The target is a DUF2283 domain-containing protein from a Verrucomicrobiota bacterium.

Target sequence: MKITYDPEVDAAYIYLTEQRGEVTTVKANENVFLDYGAADELVGIEILDASQVLGFDRAHPRITIDKALAVCAA

Starting nanobody, numbered sequentially along the chain: QVQLQESGGGLVQAGGSLRLSCAASGRTSIVRTTGWFRQAPGKEREFVAAVYRFGGETYYADSVKGRFTISRDNAKNTVFLQMNSLKPEDTAVYYCAGGYNIGYYDDPEKYEYWGKGTQVTVSS

Modelled complex:
Amino acid sequence: MKITYDPEVDAAYIYLTEQRGEVTTVKANENVFLDYGAADELVGIEILDASQVLGFDRAHPRITIDKALAVCAA
Amino acid sequence: QVQLQESGGGLVQAGGSLRLSCAASGRTSIVRTTGWFRQAPGKEREFVAAVYRFGGETYYADSVKGRFTISRDNAKNTVFLQMNSLKPEDTAVYYCAGGYNIGYYDDPEKYEYWGKGTQVTVSS
């Protein structure tokens, strides 16, 4: 998974796969676009106005992956 | 809303070059794909080239591949079409188009915003 941020337009893109064939886009709302591959798998997500939508400082974009994951069977 | 403005058209001799520009204004973040289409008198609008904002992927019609180059200036919300080795059959009105759909880049029905067009005339 790769996340890119374009500060010029305040948009973030989440790549769920590095390789993409033909893509079909679904507009989920005014700020969120879902890109699907040929097998109807989600391949990408774009978030517009990303600093406001995701709650980060546009001048200092930061994403934290919280390691406090639920561990089944433990 | 988004406004698209083409510039750079004109008259050029065969073998010459032109560079078209498409400046976007308004809510430009919704423009995920920018494409160039052209329409000659009495013909249907045809796809020329497209570029995606993320990843910078580019696509070309076979008739222009190797002669035309599409590029994007991220800092200025401007897309360029460099047209080299121009031929009389390249004569058309060139339209800039923008939209949020990143599939079907060669389908004009998938673009929400259109410029007014700029004339390119290639004389022999």
């Amino acid at each position: 998974m790769k996340i890119t941020y374009d500060p010029e337009v305040d948009a973030a893109y989440i790549y769920l796969t590095e390789q993409r064939g033909e893509v079909t886009t679904v507009k989920a709302n005014e700020n969120v676009f879902l890109d699907y591959g040929a097998a109807d798998e989600l391949v990408g997500i774009e978030i517009l106005d990303a600093s406001q939508v995701l709650g980060f400082d546009r001048a200092h974009p930061r994403i934290t992956i919280d390691k406090a994951l639920a561990v089944c069977a433990a | 809303q988004v406004q698209l403005q083409e510039s750079g058209g004109g008259l050029v001799q065969a073998g010459g070059s032109l560079r078209l520009s498409c400046a976007a204004s308004g809510r430009t973040s919704i423009v995920r794909t920018t494409g160039w289409f052209r329409q000659a008198p009495g013909k249907e609008r045809e796809f020329v080239a497209a570029v995606y904002r993320f990843g910078g992927e580019t696509y070309y019609a076979d008739s222009v591949k190797g002669r035309f180059t599409i590029s994007r200036d991220n800092a200025k919300n401007t897309v360029f079409l460099q047209m080299n080795s121009l031929k009389p059959e390249d004569t058309a009105v060139y339209y800039c188009a923008g939209g949020y759909n990143i599939g079907y880049y060669d389908d004009p029905e998938k673009y929400e915003y259109w410029g007014k067009g700029t004339q390119v005339t290639v004389s022999s």

All structures and binding effects described here are computed predictions, not measurements.

## Variant 1: R32N and Y104L

With R32N in CDR1 and Y104L in CDR3, the nanobody scores below the starting design, which remains the baseline. Binder R32 packs against target F33 and E46 and forms salt bridges with D35 and E46, while binder Y104 packs and hydrogen-bonds with target E22. Asparagine lacks arginine's charge and reach, and leucine has no hydroxyl. The variant cannot be placed reliably on the target, and either mutation could be responsible.

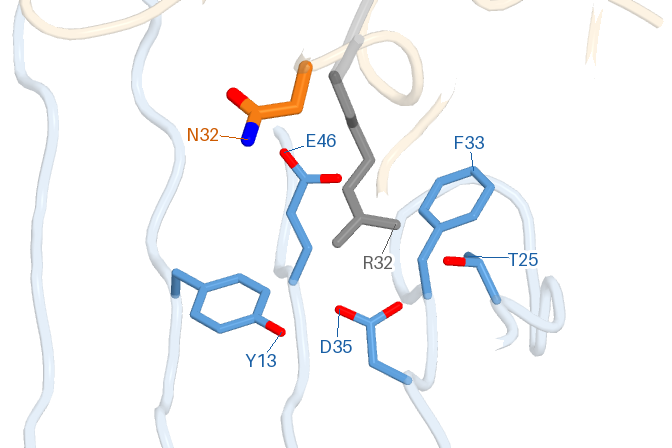
R32N near target F33, D35 and E46, with the old side chain in gray, the new one in orange and target residues in blue. Only one of the repeated predictions is pictured each time, with dashes for its possible hydrogen bonds; the text goes by what most predictions agree on, which may be fewer bonds.

## Variant 2: R53Y

The CDR2 mutation R53Y makes the modelled interaction weaker. In the baseline, binder R53 lies against target V9 and pairs with the carboxylate of E46. Tyrosine offers a surface for packing but no positive charge, and the predicted binding mode becomes uncertain. This single substitution suggests that the salt bridge helps position the nanobody.

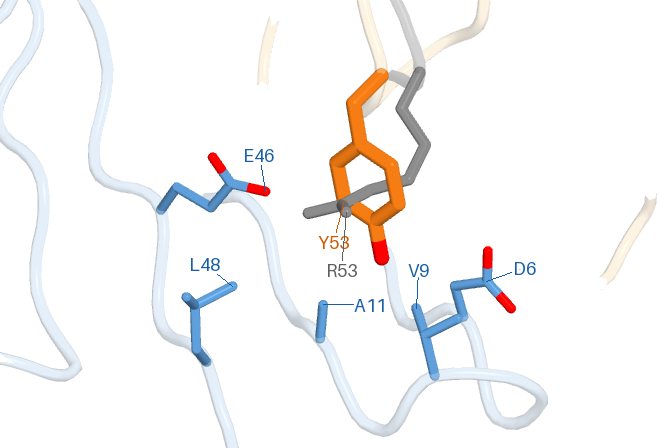
R53Y beside target D6, V9 and E46.

## Variant 3: S29A and Y100V

Combining S29A in CDR1 with Y100V in CDR3 gives a variant that scores below the baseline. Binder S29 rests on target V9, and binder Y100 spreads across target T25, K27 and F33. Alanine removes only a hydroxyl, whereas valine gives up a whole aromatic ring. The ring seems the greater loss, but no dependable complex emerges and the mutations are not separated.

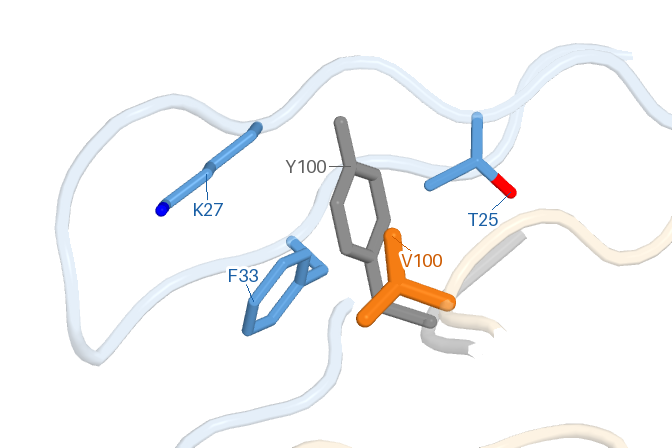
Y100V, overlaid on the baseline pose, with target T25, K27 and F33.

## Variant 4: Y100F and G103T

The modelled interaction weakens with Y100F and G103T, both in CDR3. Phenylalanine keeps the ring that meets target T25, K27 and F33, dropping only its hydroxyl. Binder G103 just grazes target V23, but glycine allows backbone angles that threonine disfavors. A distorted loop is therefore one possible cause, although the variant's placement is too uncertain to show it.

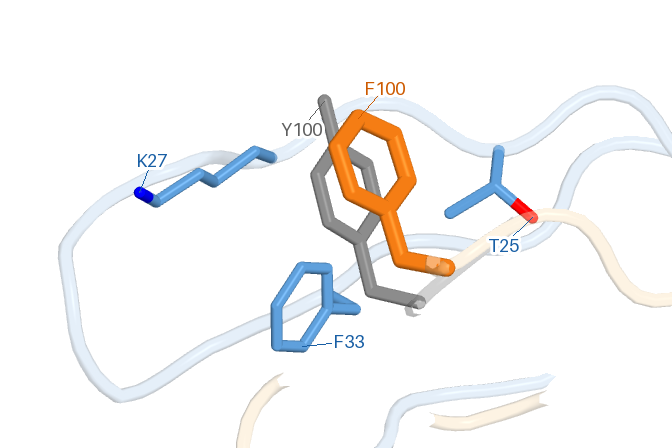
Y100F next to target T25, K27 and F33.

## Variant 5: R32K and F54V

R32K together with the CDR2 mutation F54V scores below the baseline. Lysine retains the charge that binder R32 presents to target D35 and E46, but lacks the flat guanidinium group suited to bridging carboxylates. Valine shrinks binder F54, which packs on target D6, Y13 and E46. With no trustworthy model of the complex, neither change can be singled out.

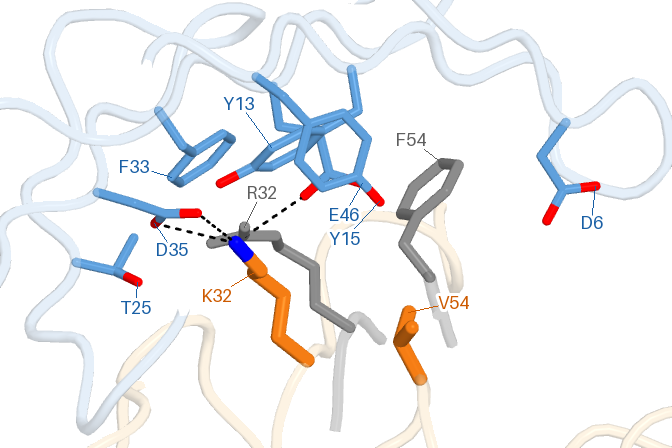
R32K and F54V among target Y13, F33, D35 and E46.

## Variant 6: G103L and Y104V

Mutating the CDR3 neighbors with G103L and Y104V weakens the modelled interaction. Leucine adds bulk where the binder's glycine skims target V23, and valine cannot reproduce the tyrosine's hydrogen bond to target E22. The orientation on the target is left unresolved. Both variants that replace G103 lose ground, hinting at a need for flexibility, though each carries a second mutation.

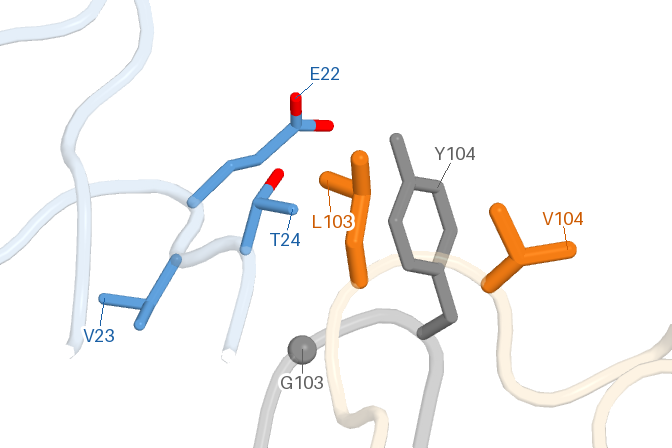
G103L and Y104V alongside target E22, V23 and T24.

## Variant 7: R32Q

On its own, R32Q scores below the baseline. Glutamine is polar and fairly long, but being neutral it cannot replace the salt bridges to target D35 and E46, and no convincing binding mode is found. This isolates the importance of binder R32, whose loss might also be enough to explain variants 1 and 5.

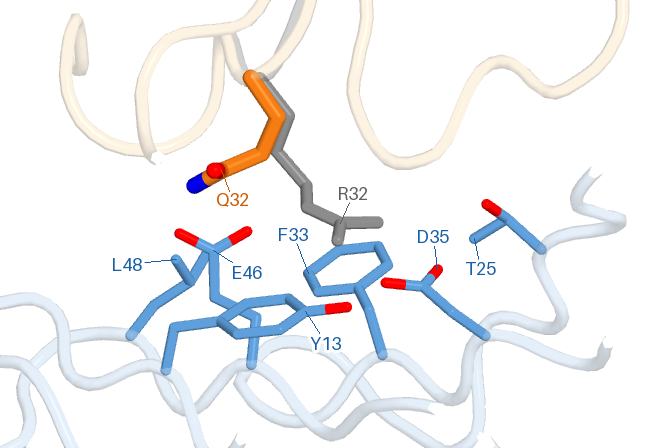
R32Q, superimposed on the baseline pose, near target F33, D35 and E46.

## Variant 8: R27N and I102L

The modelled interaction gets weaker when R27N in CDR1 accompanies I102L in CDR3. Binder R27 forms salt bridges with target E30 and D49 and hydrogen-bonds to the E30 backbone. Binder I102 packs on target V23 and D35, while its backbone hydrogen-bonds to T25. Asparagine removes a charge, and leucine shifts the branch point of a packed side chain. Either could account for the poorly defined complex.

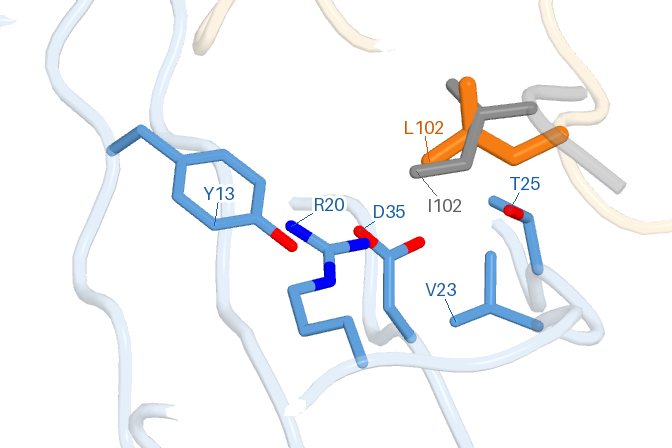
I102L surrounded by target V23, T25 and D35.

## Variant 9: R27F and Y104R

A variant carrying R27F and Y104R also scores below the baseline. Phenylalanine offers no charge to target E30 and D49. Arginine at binder position 104 could in principle pair with target E22, but the predicted placement is too unreliable to tell. Loss of R27 is shared with variant 8, making it a plausible but unproven cause.

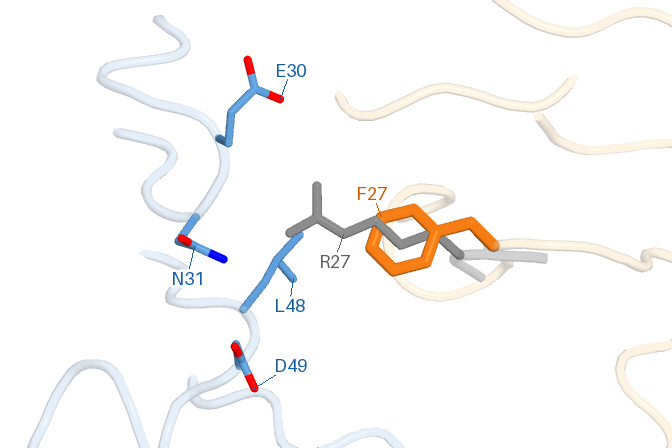
R27F near target E30, N31 and D49.

## Variant 10: Y100W and N101S

With Y100W and N101S in CDR3, the modelled interaction gets stronger, and this variant becomes the baseline. Binder W100 packs on target T25, K27 and F33, just as tyrosine does, and S101 brushes T25 as lightly as asparagine. Since the partners are unchanged, the contacts alone do not explain the gain. The larger indole ring may cover this patch more fully, but the serine could contribute too.

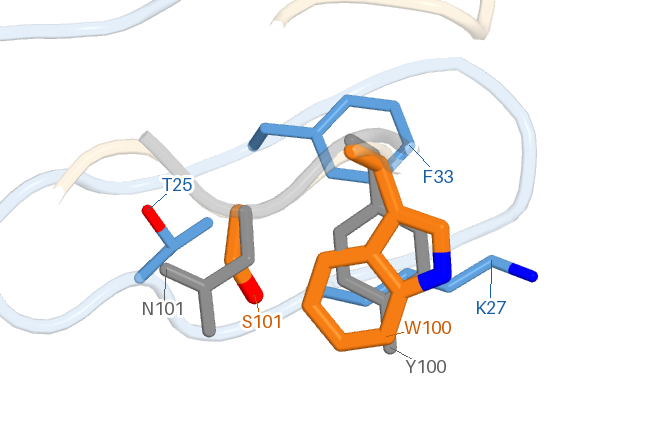
Y100W and N101S against target T25, K27 and F33.

## Variant 11: F54V and E57D

The CDR2 pair F54V and E57D scores far above the baseline and is carried forward. At binder position 54, phenylalanine's packing on target Y13 and E46 gives way to valine's packing on Y13 and Y15. Binder E57, which pairs with target R20 in the starting design, has no consistent partner in the variant 10 model, whereas D57 makes that salt bridge.

The shorter side chains may let the loop sit closer, though their contributions cannot be separated. Valine's success in this setting also points toward R32K as the problem in variant 5.

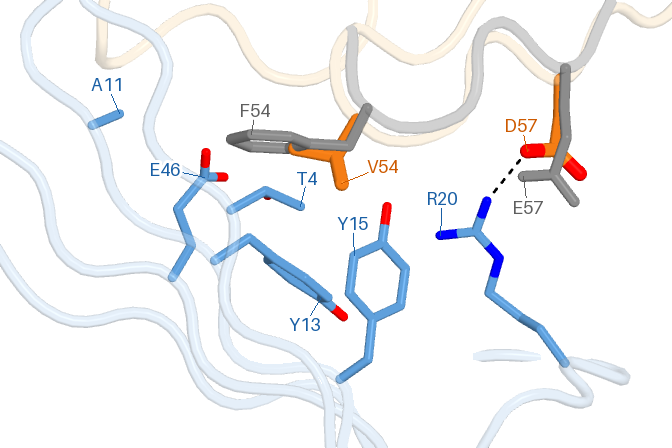
F54V and E57D with target Y13, Y15, R20 and E46.

## Variant 12: G55L and D57I

Introducing G55L and D57I into CDR2 makes the modelled interaction weaker. Binder G55 grazes target Y15, and leucine extends this only to glancing contacts with Y13, Y15 and V23. Isoleucine loses the salt bridge to target R20. Elsewhere, binder R32 gains a hydrogen bond to target T25, and I102 gains a backbone-to-backbone one with T25 but stops packing on D35. The new contacts apparently fail to offset the losses.

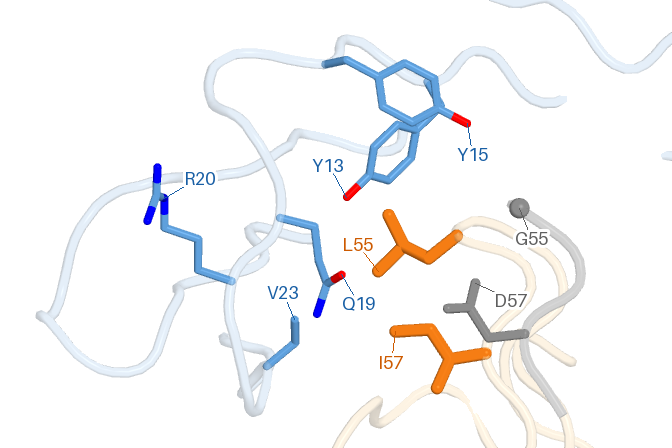
G55L and D57I near target Y13, Y15, R20 and V23.

## Variant 13: Y52L

Y52L, in CDR2, scores above the baseline and takes its place. The binder's tyrosine has no persistent contact with the target, and leucine only brushes target R20. So light a contact hardly explains the improvement. The smaller side chain may instead help the loop settle against the target.

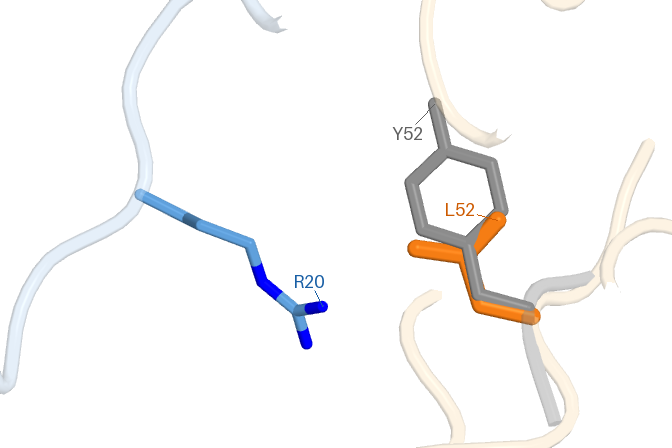
Y52L beside target R20.

## Variant 14: S101F

The modelled interaction becomes much weaker with S101F in CDR3. Where the binder's serine skims target T25, phenylalanine packs on T24 and T25, but neighboring binder I102 loses the packing on target R20 that it has in the baseline. The bulky ring probably shifts the loop, so added contact at one position can come at a neighbor's expense.

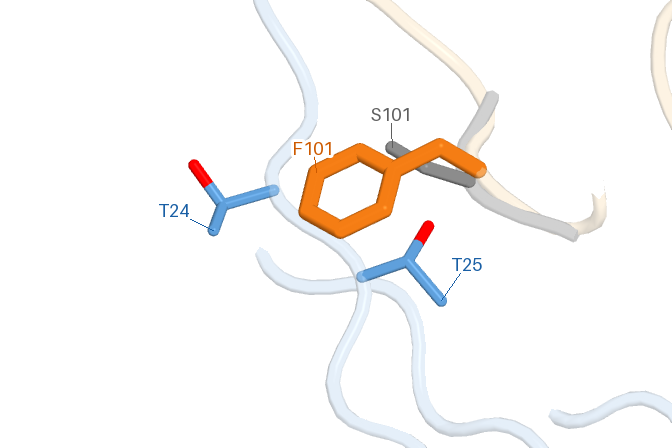
S101F next to target T24 and T25.

## Variant 15: R32G and Y104I

R32G combined with Y104I scores far below the baseline, with no reliably predicted binding mode. Glycine removes the entire side chain that packs on target F33 and E46 and pairs with D35 and E46. Binder Y104 by now makes only marginal contact with target E22, V23 and T24. Given variant 7, the missing arginine is the likelier cause.

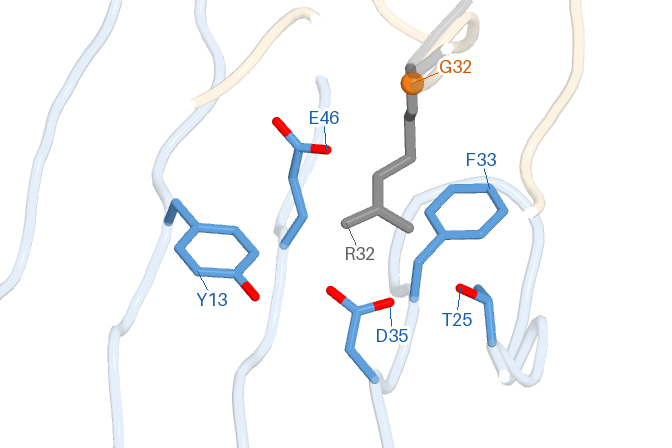
R32G, placed on the baseline pose, with target F33, D35 and E46.

## Variant 16: V54M

Lengthening the side chain with V54M weakens the modelled interaction. In the baseline, binder V54 packs on target Y13 and Y15, and its backbone hydrogen-bonds to R20. Methionine keeps only the Y13 contact. Binder Y104 regains its hydrogen bond to target E22, but binder S29 comes away from target V9. A compact, branched residue seems to fit this site better than a long, flexible one.

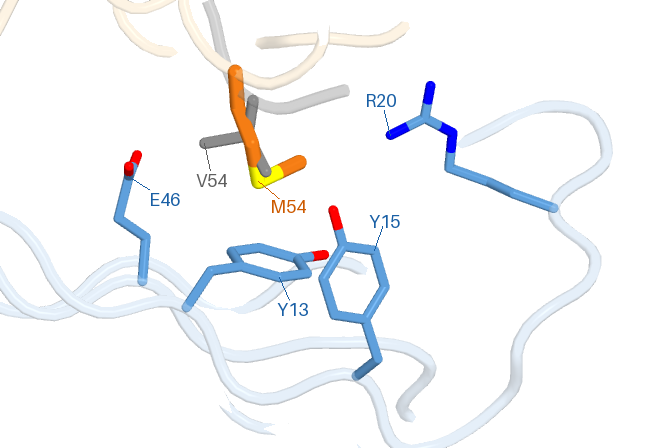
V54M among target Y13, Y15 and R20.

## Variant 17: S29R

The CDR1 mutation S29R scores below the baseline. The binder's serine sits against target V9, whereas arginine reaches to target D49, packing on it and forming a salt bridge. An exposed ion pair competes with water and restricts a flexible side chain, so it may not repay the lost V9 contact.

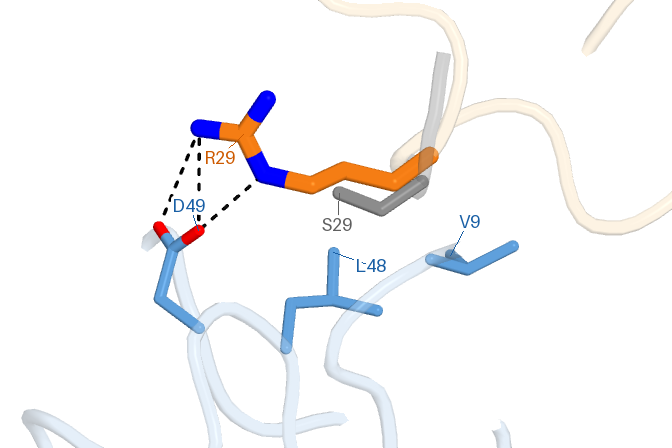
S29R near target V9, L48 and D49.

## The resulting design

The best design is variant 13, which carries Y52L, F54V, E57D, Y100W and N101S. It scores far above the starting nanobody, and its interface is predicted with confidence.

Final sequence: QVQLQESGGGLVQAGGSLRLSCAASGRTSIVRTTGWFRQAPGKEREFVAAVLRVGGDTYYADSVKGRFTISRDNAKNTVFLQMNSLKPEDTAVYYCAGGWSIGYYDDPEKYEYWGKGTQVTVSS

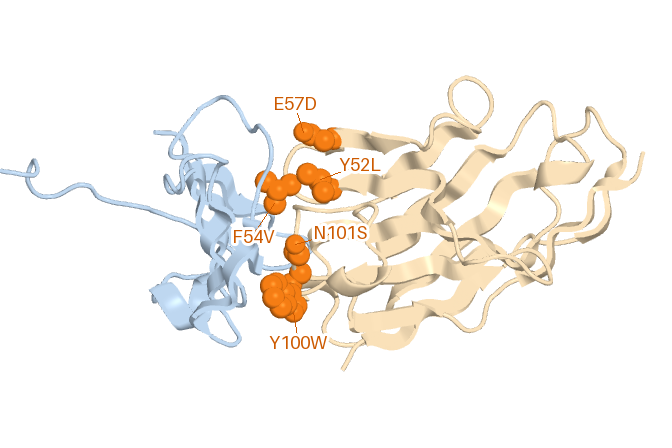
The final complex, with the target in pale blue, the nanobody in pale orange and the mutated side chains as orange spheres.

## What the target wants

The predictions favor arginines facing the target's acidic residues: binder R32 at D35 and E46, and binder R53 at E46. Single mutations support both. Binder R27, which pairs with target E30 and hydrogen-bonds to N31, also appears useful, though it is only replaced alongside other changes.

Packing supplies much of the rest. The models favor a large aromatic at binder position 100 over target T25, K27 and F33, and a compact valine at 54 against target Y13 and Y15. Binder I30 covers target F33 and L48, while binder I102 packs on target R20, V23 and D35 and hydrogen-bonds through its backbone to T25. Leucine is preferred to tyrosine at binder position 52. Aspartate at 57 belongs to the most successful pair of mutations, although its salt bridge to target R20 is not among the final model's contacts.

The predictions argue against replacing these arginines and against bulky residues at binder positions 29 and 101, where serine does better. More tentatively, they favor keeping the binder's glycines at 55 and 103. A new contact is a poor reason to enlarge a side chain if existing packing is lost in exchange.